# Side-chain swaps in a nanobody against a Marivita DUF6362 protein

The target is a DUF6362 family protein from Marivita sp.: MGGDWTRAMVADRLDLAADVMRSLPPVGPQGYVSAWPEYLSSFADQVEQEPRMKKPLPSPRMITQADEAMLWLRWLDKDIGEILWARANRKPWKRITWRHGISRATAHRRYEYGLAVIVWRLNGRPVPRKRSMEFVIGQTV

The starting binder is a nanobody (VHH): QVQLQESGGGLVQPGGSLRLSCAASGTNVQFTPMGWYRQAPGKERELVASIDLFGDTKYAESVEGRFTISRDNVKNTLYLQMNSLKPEDTAMYYCRDELMESWGQGTQVTVSS

Predicted starting complex, target first:
Amino acid sequence: MGGDWTRAMVADRLDLAADVMRSLPPVGPQGYVSAWPEYLSSFADQVEQEPRMKKPLPSPRMITQADEAMLWLRWLDKDIGEILWARANRKPWKRITWRHGISRATAHRRYEYGLAVIVWRLNGRPVPRKRSMEFVIGQTV
Amino acid sequence: QVQLQESGGGLVQPGGSLRLSCAASGTNVQFTPMGWYRQAPGKERELVASIDLFGDTKYAESVEGRFTISRDNVKNTLYLQMNSLKPEDTAMYYCRDELMESWGQGTQVTVSS
Repeated sequence: MGGDWTRAMVADRLDLAADVMRSLPPVGPQGYVSAWPEYLSSFADQVEQEPRMKKPLPSPRMITQADEAMLWLRWLDKDIGEILWARANRKPWKRITWRHGISRATAHRRYEYGLAVIVWRLNGRPVPRKRSMEFVIGQTV
Repeated sequence: QVQLQESGGGLVQPGGSLRLSCAASGTNVQFTPMGWYRQAPGKERELVASIDLFGDTKYAESVEGRFTISRDNVKNTLYLQMNSLKPEDTAMYYCRDELMESWGQGTQVTVSS
């Protein structure tokens, strides 16, 4: 799949992963996939919500994709991974900058850099150690 | 929407142990940075222990080696095991979801002879 991932696609997968993880009951140490058949049936029974009727249940494929996206965060420095995950959970930039003690410009750059690092890895490219964040970001779409 | 319910506090003699629990709903403790804080009378609330998104823990210097933060992902519950308790550990203890910045109502720990 070389060269097809974009930063926007990675961000979308992280957003989806955050939504999936909030929607599912906790599972044992093996993660969601190993317990999915039992929880999927129970989860489907819980979909009867009022007044919202258009929220779909996560598919097994979406759950697998969510688990994979969570593993991508382990490729990043902890601070950068926390920024990506906070944005995926829709935390406002103001709260992220306050928590990390950084400017908004710095937070945005680290966010884009985190996405770019994941894109490089998914597209099969080694992330250069001696290039700027701007270079790493600029070599992705 | 996040709800945190602490329990397990009480009166204990110096040198004793307690295990605090924080039952969570509206959040998933496995994937959420969480913390335990305490507030003694007349003092500011202070961080006691935290566990981050990746499972790495941090402790206040005054409790390191005596307290252990952990979580039970099946019960969606955060724990604080407190050993070798001292009178200066007397405080109201609070659980916090660090991502959503939500607090529990607290549980009182009193260490006295």

Residues are numbered sequentially along each chain, not by an antibody scheme. The structures are computed, and every effect on binding is a prediction drawn from them rather than a measurement.

The site on the target includes nonpolar helix residues such as M21, M70, L73, W85 and A86, a loop from L24 to G28, and basic residues including R22, R74, K91, R95 and R99.

In the starting binder, F31 of CDR1 rests against target M21, Y32 and M70. In CDR2, L53 meets target M70 and W85, F54 meets target L73, R74 and K78, and D52 and D56 pair with target K78. In CDR3, L99 lies against target A86 and N89, while E101 pairs with target R95. Framework residues V74 and N76 touch the target loop at G28 and P26, respectively.

## Trial 1: D to A at position 52

When introduced into this binder, D to A at position 52 has essentially no predicted effect on binding. Binder D52 forms a salt bridge with target K78 but also sits near the like charge of target E82. Alanine gives up both interactions and only grazes E82, so the lost attraction and the relieved repulsion may roughly cancel. The swap is not kept.

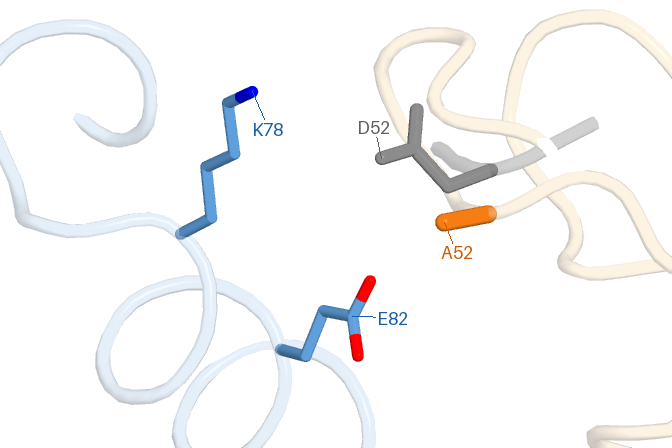
D to A at binder position 52, with the old side chain in gray, the new one in orange, and target K78 and E82 in blue. Here and below, any dashes link polar atoms that lie close in one sampled model; some don't hold up in repeat predictions, and the text doesn't count them.

## Trial 2: F to L at position 54

For this binder, F to L at position 54 is predicted to hinder binding. The CDR2 phenylalanine lies against target L73, R74 and K78, and the long hydrocarbon stems of arginine and lysine make reasonable partners for a flat ring. Leucine may cover this surface less well, although the variant has no reliable pose to confirm that. F54 stays.

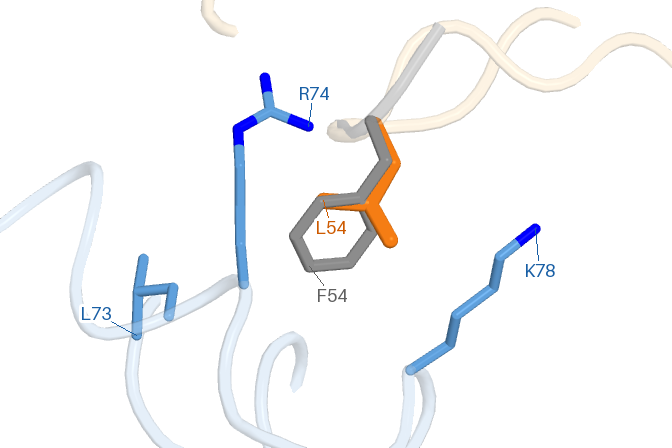
F to L at binder position 54, laid onto the earlier design's pose beside target L73, R74 and K78.

## Trial 3: L to G at position 99

Binding is modelled for L to G at position 99, and the swap hurts it. In CDR3, L99 presses its side chain against target A86 and N89 and makes a backbone hydrogen bond to target K91. The variant cannot be placed with confidence, but glycine removes the side chain and loosens the backbone, either of which could unsettle the loop. L99 is retained.

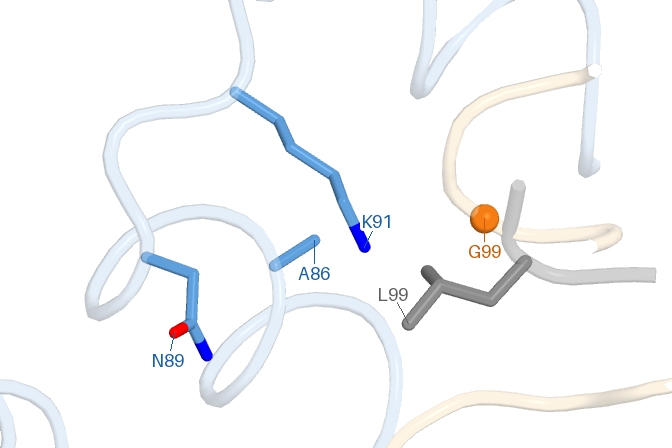
L to G at binder position 99, with target A86, N89 and K91.

## Trial 4: L to A at position 99

The variant with L to A at position 99 is predicted to bind the target worse. Its placement is also uncertain. Alanine lacks glycine's unusual flexibility, so a looser backbone is unlikely to explain both results. More plausibly, a methyl group is too small to replace leucine against target A86 and N89. The starting design remains the best design so far.

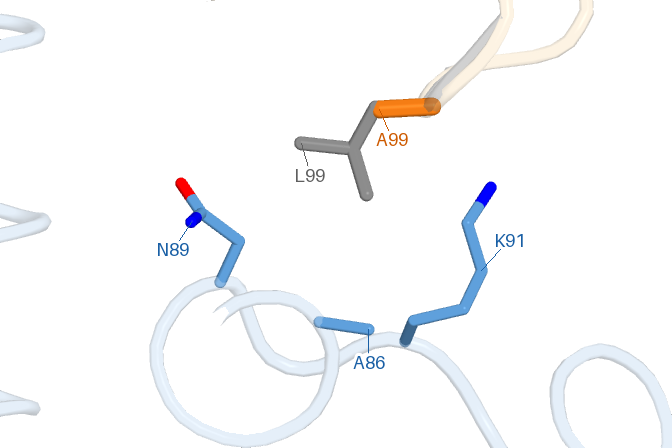
L to A at binder position 99, overlaid on the earlier design's pose with target A86, N89 and K91.

## Trial 5: F to G at position 54 and D to N at position 56

Introduced together, F to G at position 54 and D to N at position 56 impair predicted binding. Glycine removes the ring that meets target L73, R74 and K78, while asparagine removes the charge that pairs with K78. No dependable pose emerges, and the loss cannot be divided between these CDR2 swaps. Neither is kept.

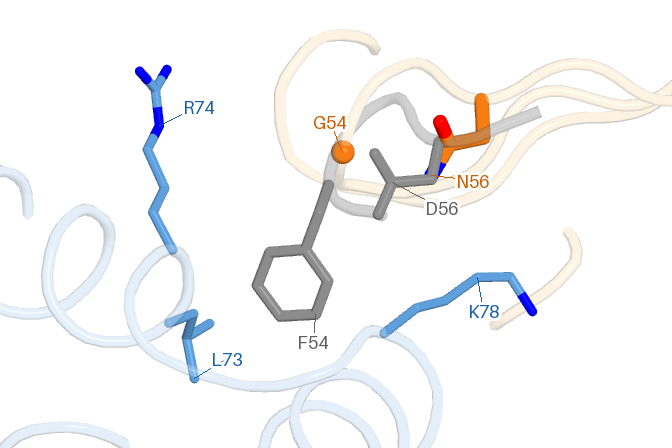
F to G at binder position 54 and D to N at position 56, with target L73, R74 and K78.

## Trial 6: F to L at position 31

For this binder, F to L at position 31 hinders computed binding. F31 in CDR1 sits against target M21, Y32 and M70 and makes a backbone hydrogen bond to target W85. Leucine is also hydrophobic, but its shorter, branched shape may reach this patch less well. The variant's pose is too uncertain to check that idea, and the swap is dropped.

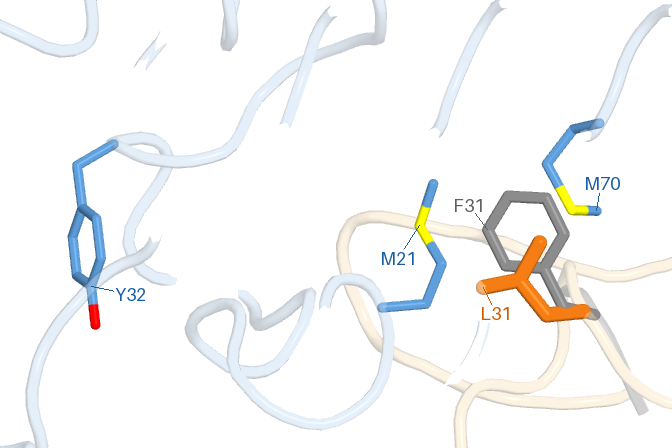
F to L at binder position 31, with target M21, Y32 and M70.

## Trial 7: Q to R at position 30

Binding is modelled for Q to R at position 30, and the swap helps it. The CDR1 glutamine only brushes target V27, and the arginine finds no consistent partner on the target, so the contacts do not explain the gain. R30 becomes part of the best design so far.

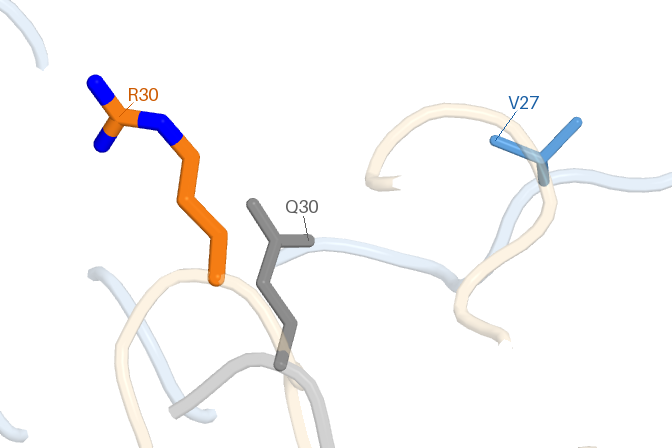
Q to R at binder position 30, with target V27.

## Trial 8: M to W at position 100

The variant with M to W at position 100 is predicted to bind the target far better. The CDR3 methionine has no persistent contact, whereas tryptophan lies against target N89 and K91 and makes a backbone hydrogen bond to target R95. Its neighbours also engage target R99, binder E98 through a backbone hydrogen bond and binder E101 through a salt bridge.

The broad indole ring suits the stem of a lysine, and it may steady CDR3 where the loop's backbone and acidic side chain can meet the target's arginines. W100 is carried forward with R30.

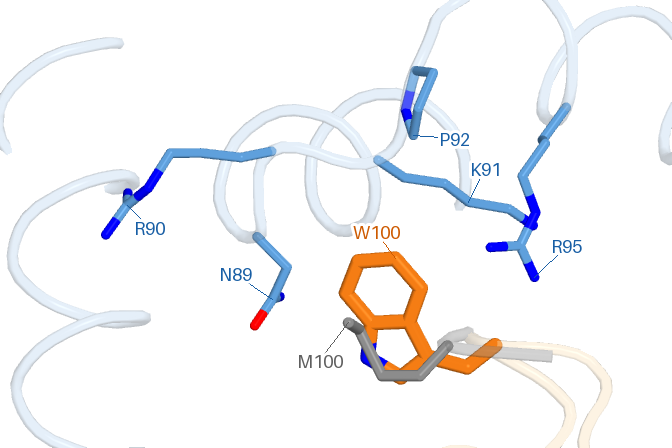
M to W at binder position 100, with target N89, R90, K91, P92 and R95.

## Trial 9: N to K at position 28 and F to M at position 31

When introduced together, N to K at position 28 and F to M at position 31 improve predicted binding. Binder N28 hardly reaches target M21 and L24, while the longer lysine donates a hydrogen bond to the backbone of L24. Binder F31, by now against target M21, L24 and M70, gives way to a methionine against target A18, M21 and R22. The backbone hydrogen bond to target W85 survives.

Unbranched, flexible methionine may follow this helix in a way that leucine cannot. Neither CDR1 swap is tested alone, however, so the credit belongs to the pair. Both are kept.

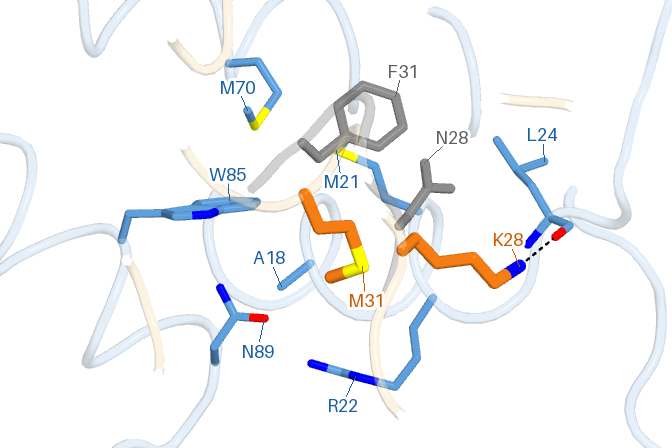
N to K at binder position 28 and F to M at position 31, with target A18, M21, R22, L24, M70, W85 and N89.

## Trial 10: F to W at position 54 and R to D at position 96

For this binder, F to W at position 54 with R to D at position 96 greatly hinders predicted binding. Beforehand, binder F54 rests on target L73 and R74, and R96 in CDR3 lies near the like charge of target R99. Reversing that charge looks helpful on paper, yet the variant has no trustworthy pose. Tryptophan might be too bulky, or aspartate might disturb the shape of CDR3, and the trial cannot separate these possibilities. Both swaps are discarded.

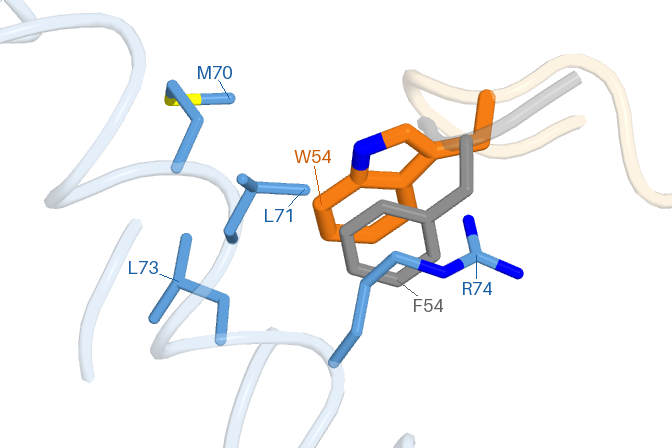
F to W at binder position 54, with target M70, L71, L73 and R74.

## Trial 11: F to I at position 54

Binding is computed for F to I at position 54, and the swap hurts it. Isoleucine still touches target R74 but meets target L71 in place of L73. Together with the leucine result, this suggests that hydrophobicity alone is insufficient here and that the flat phenyl ring fits better than a branched chain. F54 remains.

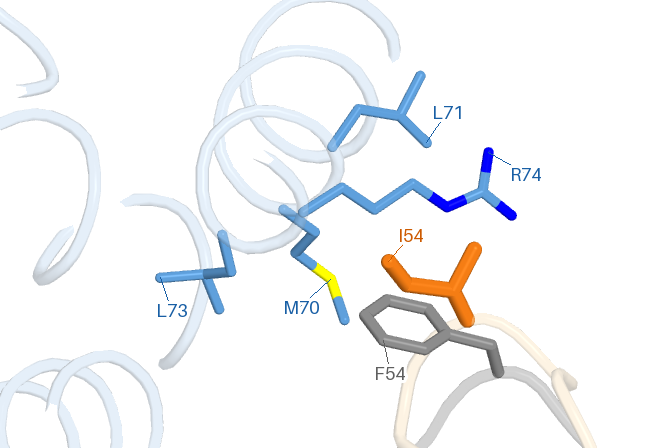
F to I at binder position 54, with target M70, L71, L73 and R74.

## Trial 12: L to I at position 99

The variant with L to I at position 99 is expected to bind the target far worse. The backbone hydrogen bond to target K91 persists, but the packing against target A86 and N89 disappears. Isoleucine has leucine's volume and branches closer to the backbone. Like glycine and alanine, it probably fails to put bulk where leucine's forked tip sits. The swap is rejected.

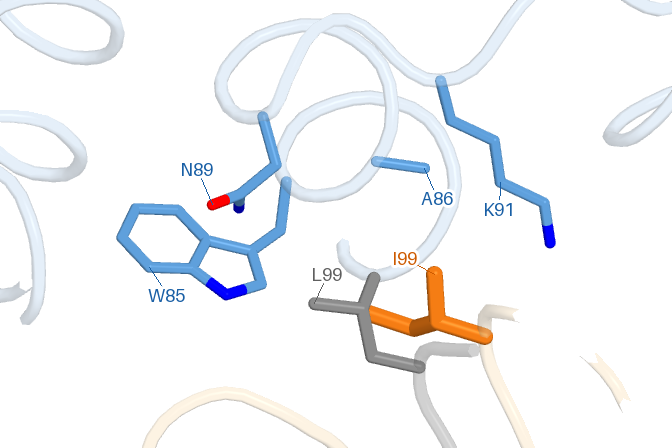
L to I at binder position 99, with target W85, A86, N89 and K91.

## Trial 13: E to D at position 101

When introduced into this binder, E to D at position 101 leaves predicted binding about the same. At this stage, the CDR3 glutamate forms salt bridges with target K91, R95 and R99 and also leans against R99. The shorter aspartate keeps all of these except the bridge to R95. Elsewhere, binder R30 trades its contact with target M21 for a hydrogen bond to the backbone of target P25, and binder V74 gains contact with target P26.

The flexible basic side chains seem able to accommodate either acid. The best design so far keeps E101.

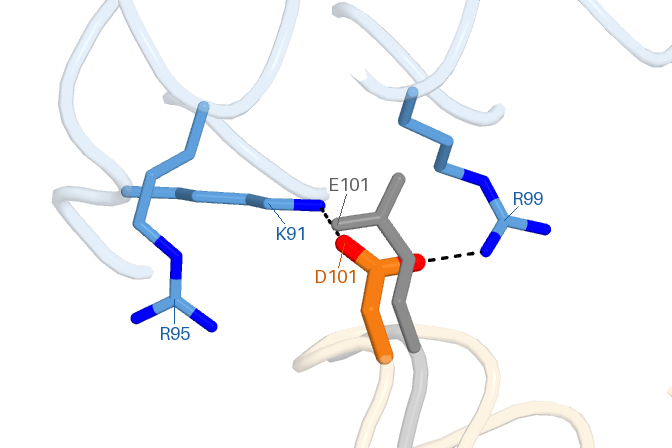
E to D at binder position 101, with target K91, R95 and R99.

## Trial 14: W to G at position 100

For this binder, W to G at position 100 severely hinders predicted binding. Tryptophan lies along target K91 and makes a backbone hydrogen bond to target R95, while glycine scarcely meets either. Target K91 also loses its hydrogen bond with binder L99 and its salt bridge with binder E101, and binder R30 leaves target M21.

New packing of binder L99 against target K91, and salt bridges from binder D52 and D56 to target K78, do not compensate. These scattered changes support the idea that tryptophan positions its neighbours as well as making its own contacts. W100 stays.

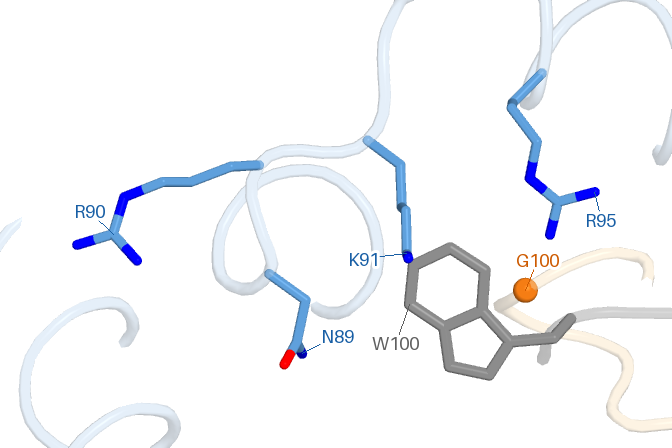
W to G at binder position 100, with target N89, R90, K91 and R95.

## Trial 15: F to E at position 54

Binding is modelled for F to E at position 54, and the swap hurts it greatly. The ring that covers target L73 and R74 is gone, and the variant settles into no convincing pose. Although glutamate could in principle pair with R74, it offers less nonpolar surface, and burying its charge beside L73 is probably costly. The swap is not kept.

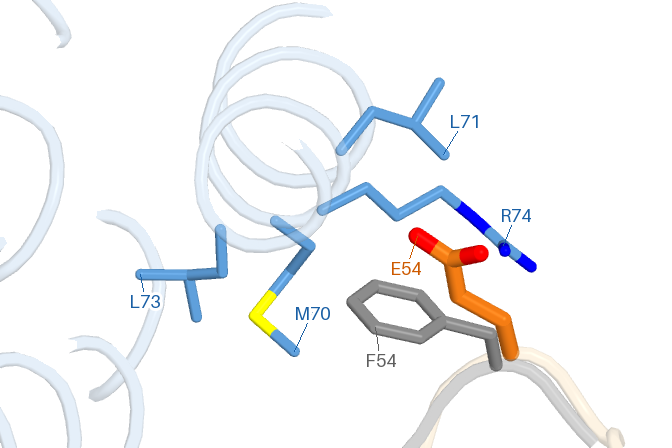
F to E at binder position 54, placed on the earlier design's pose with target M70, L71, L73 and R74.

## What this target wants from a binder

The best design overall comes from trial 9: QVQLQESGGGLVQPGGSLRLSCAASGTKVRMTPMGWYRQAPGKERELVASIDLFGDTKYAESVEGRFTISRDNVKNTLYLQMNSLKPEDTAMYYCRDELWESWGQGTQVTVSS

It carries N to K at position 28, Q to R at position 30, F to M at position 31 and M to W at position 100. It is predicted to bind far better than the starting design, and its interface is modelled with confidence.

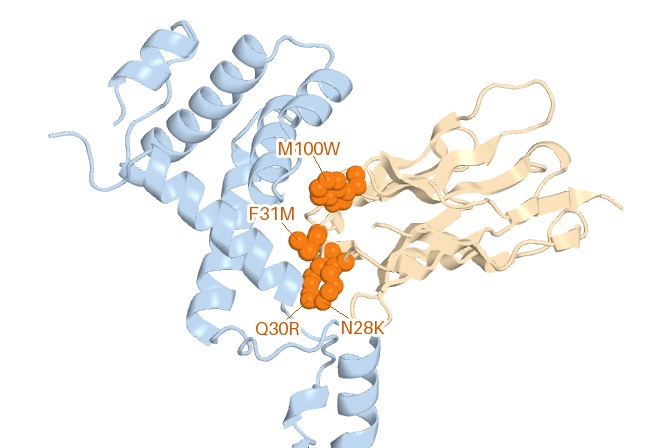
The final complex, with the target in pale blue, the binder in pale orange and the side chains that differ from the start as orange spheres.

In CDR3, the predictions favor leucine at position 99 against target A86 and N89, followed by tryptophan at position 100 against target K91. Position 101 faces target K91, R95 and R99, and glutamate and aspartate serve about equally there.

In CDR2, they favor phenylalanine at position 54 against target L73 and R74, while the acid at position 52 appears dispensable in the starting design. Binder L53 contacts target M70 and W85, but its preferences are untested. In CDR1, they favor arginine at position 30, for unclear reasons, and the combination of lysine at position 28, reaching the backbone of target L24, with methionine at position 31, against target A18, M21 and R22.

The predictions argue against glycine, alanine or isoleucine at binder position 99, glycine at 100, leucine at 31, and aliphatic or acidic replacements at 54. Although the site is rich in positive charge, they favor keeping well-fitted nonpolar side chains at the packing positions, where even a conservative swap can be costly.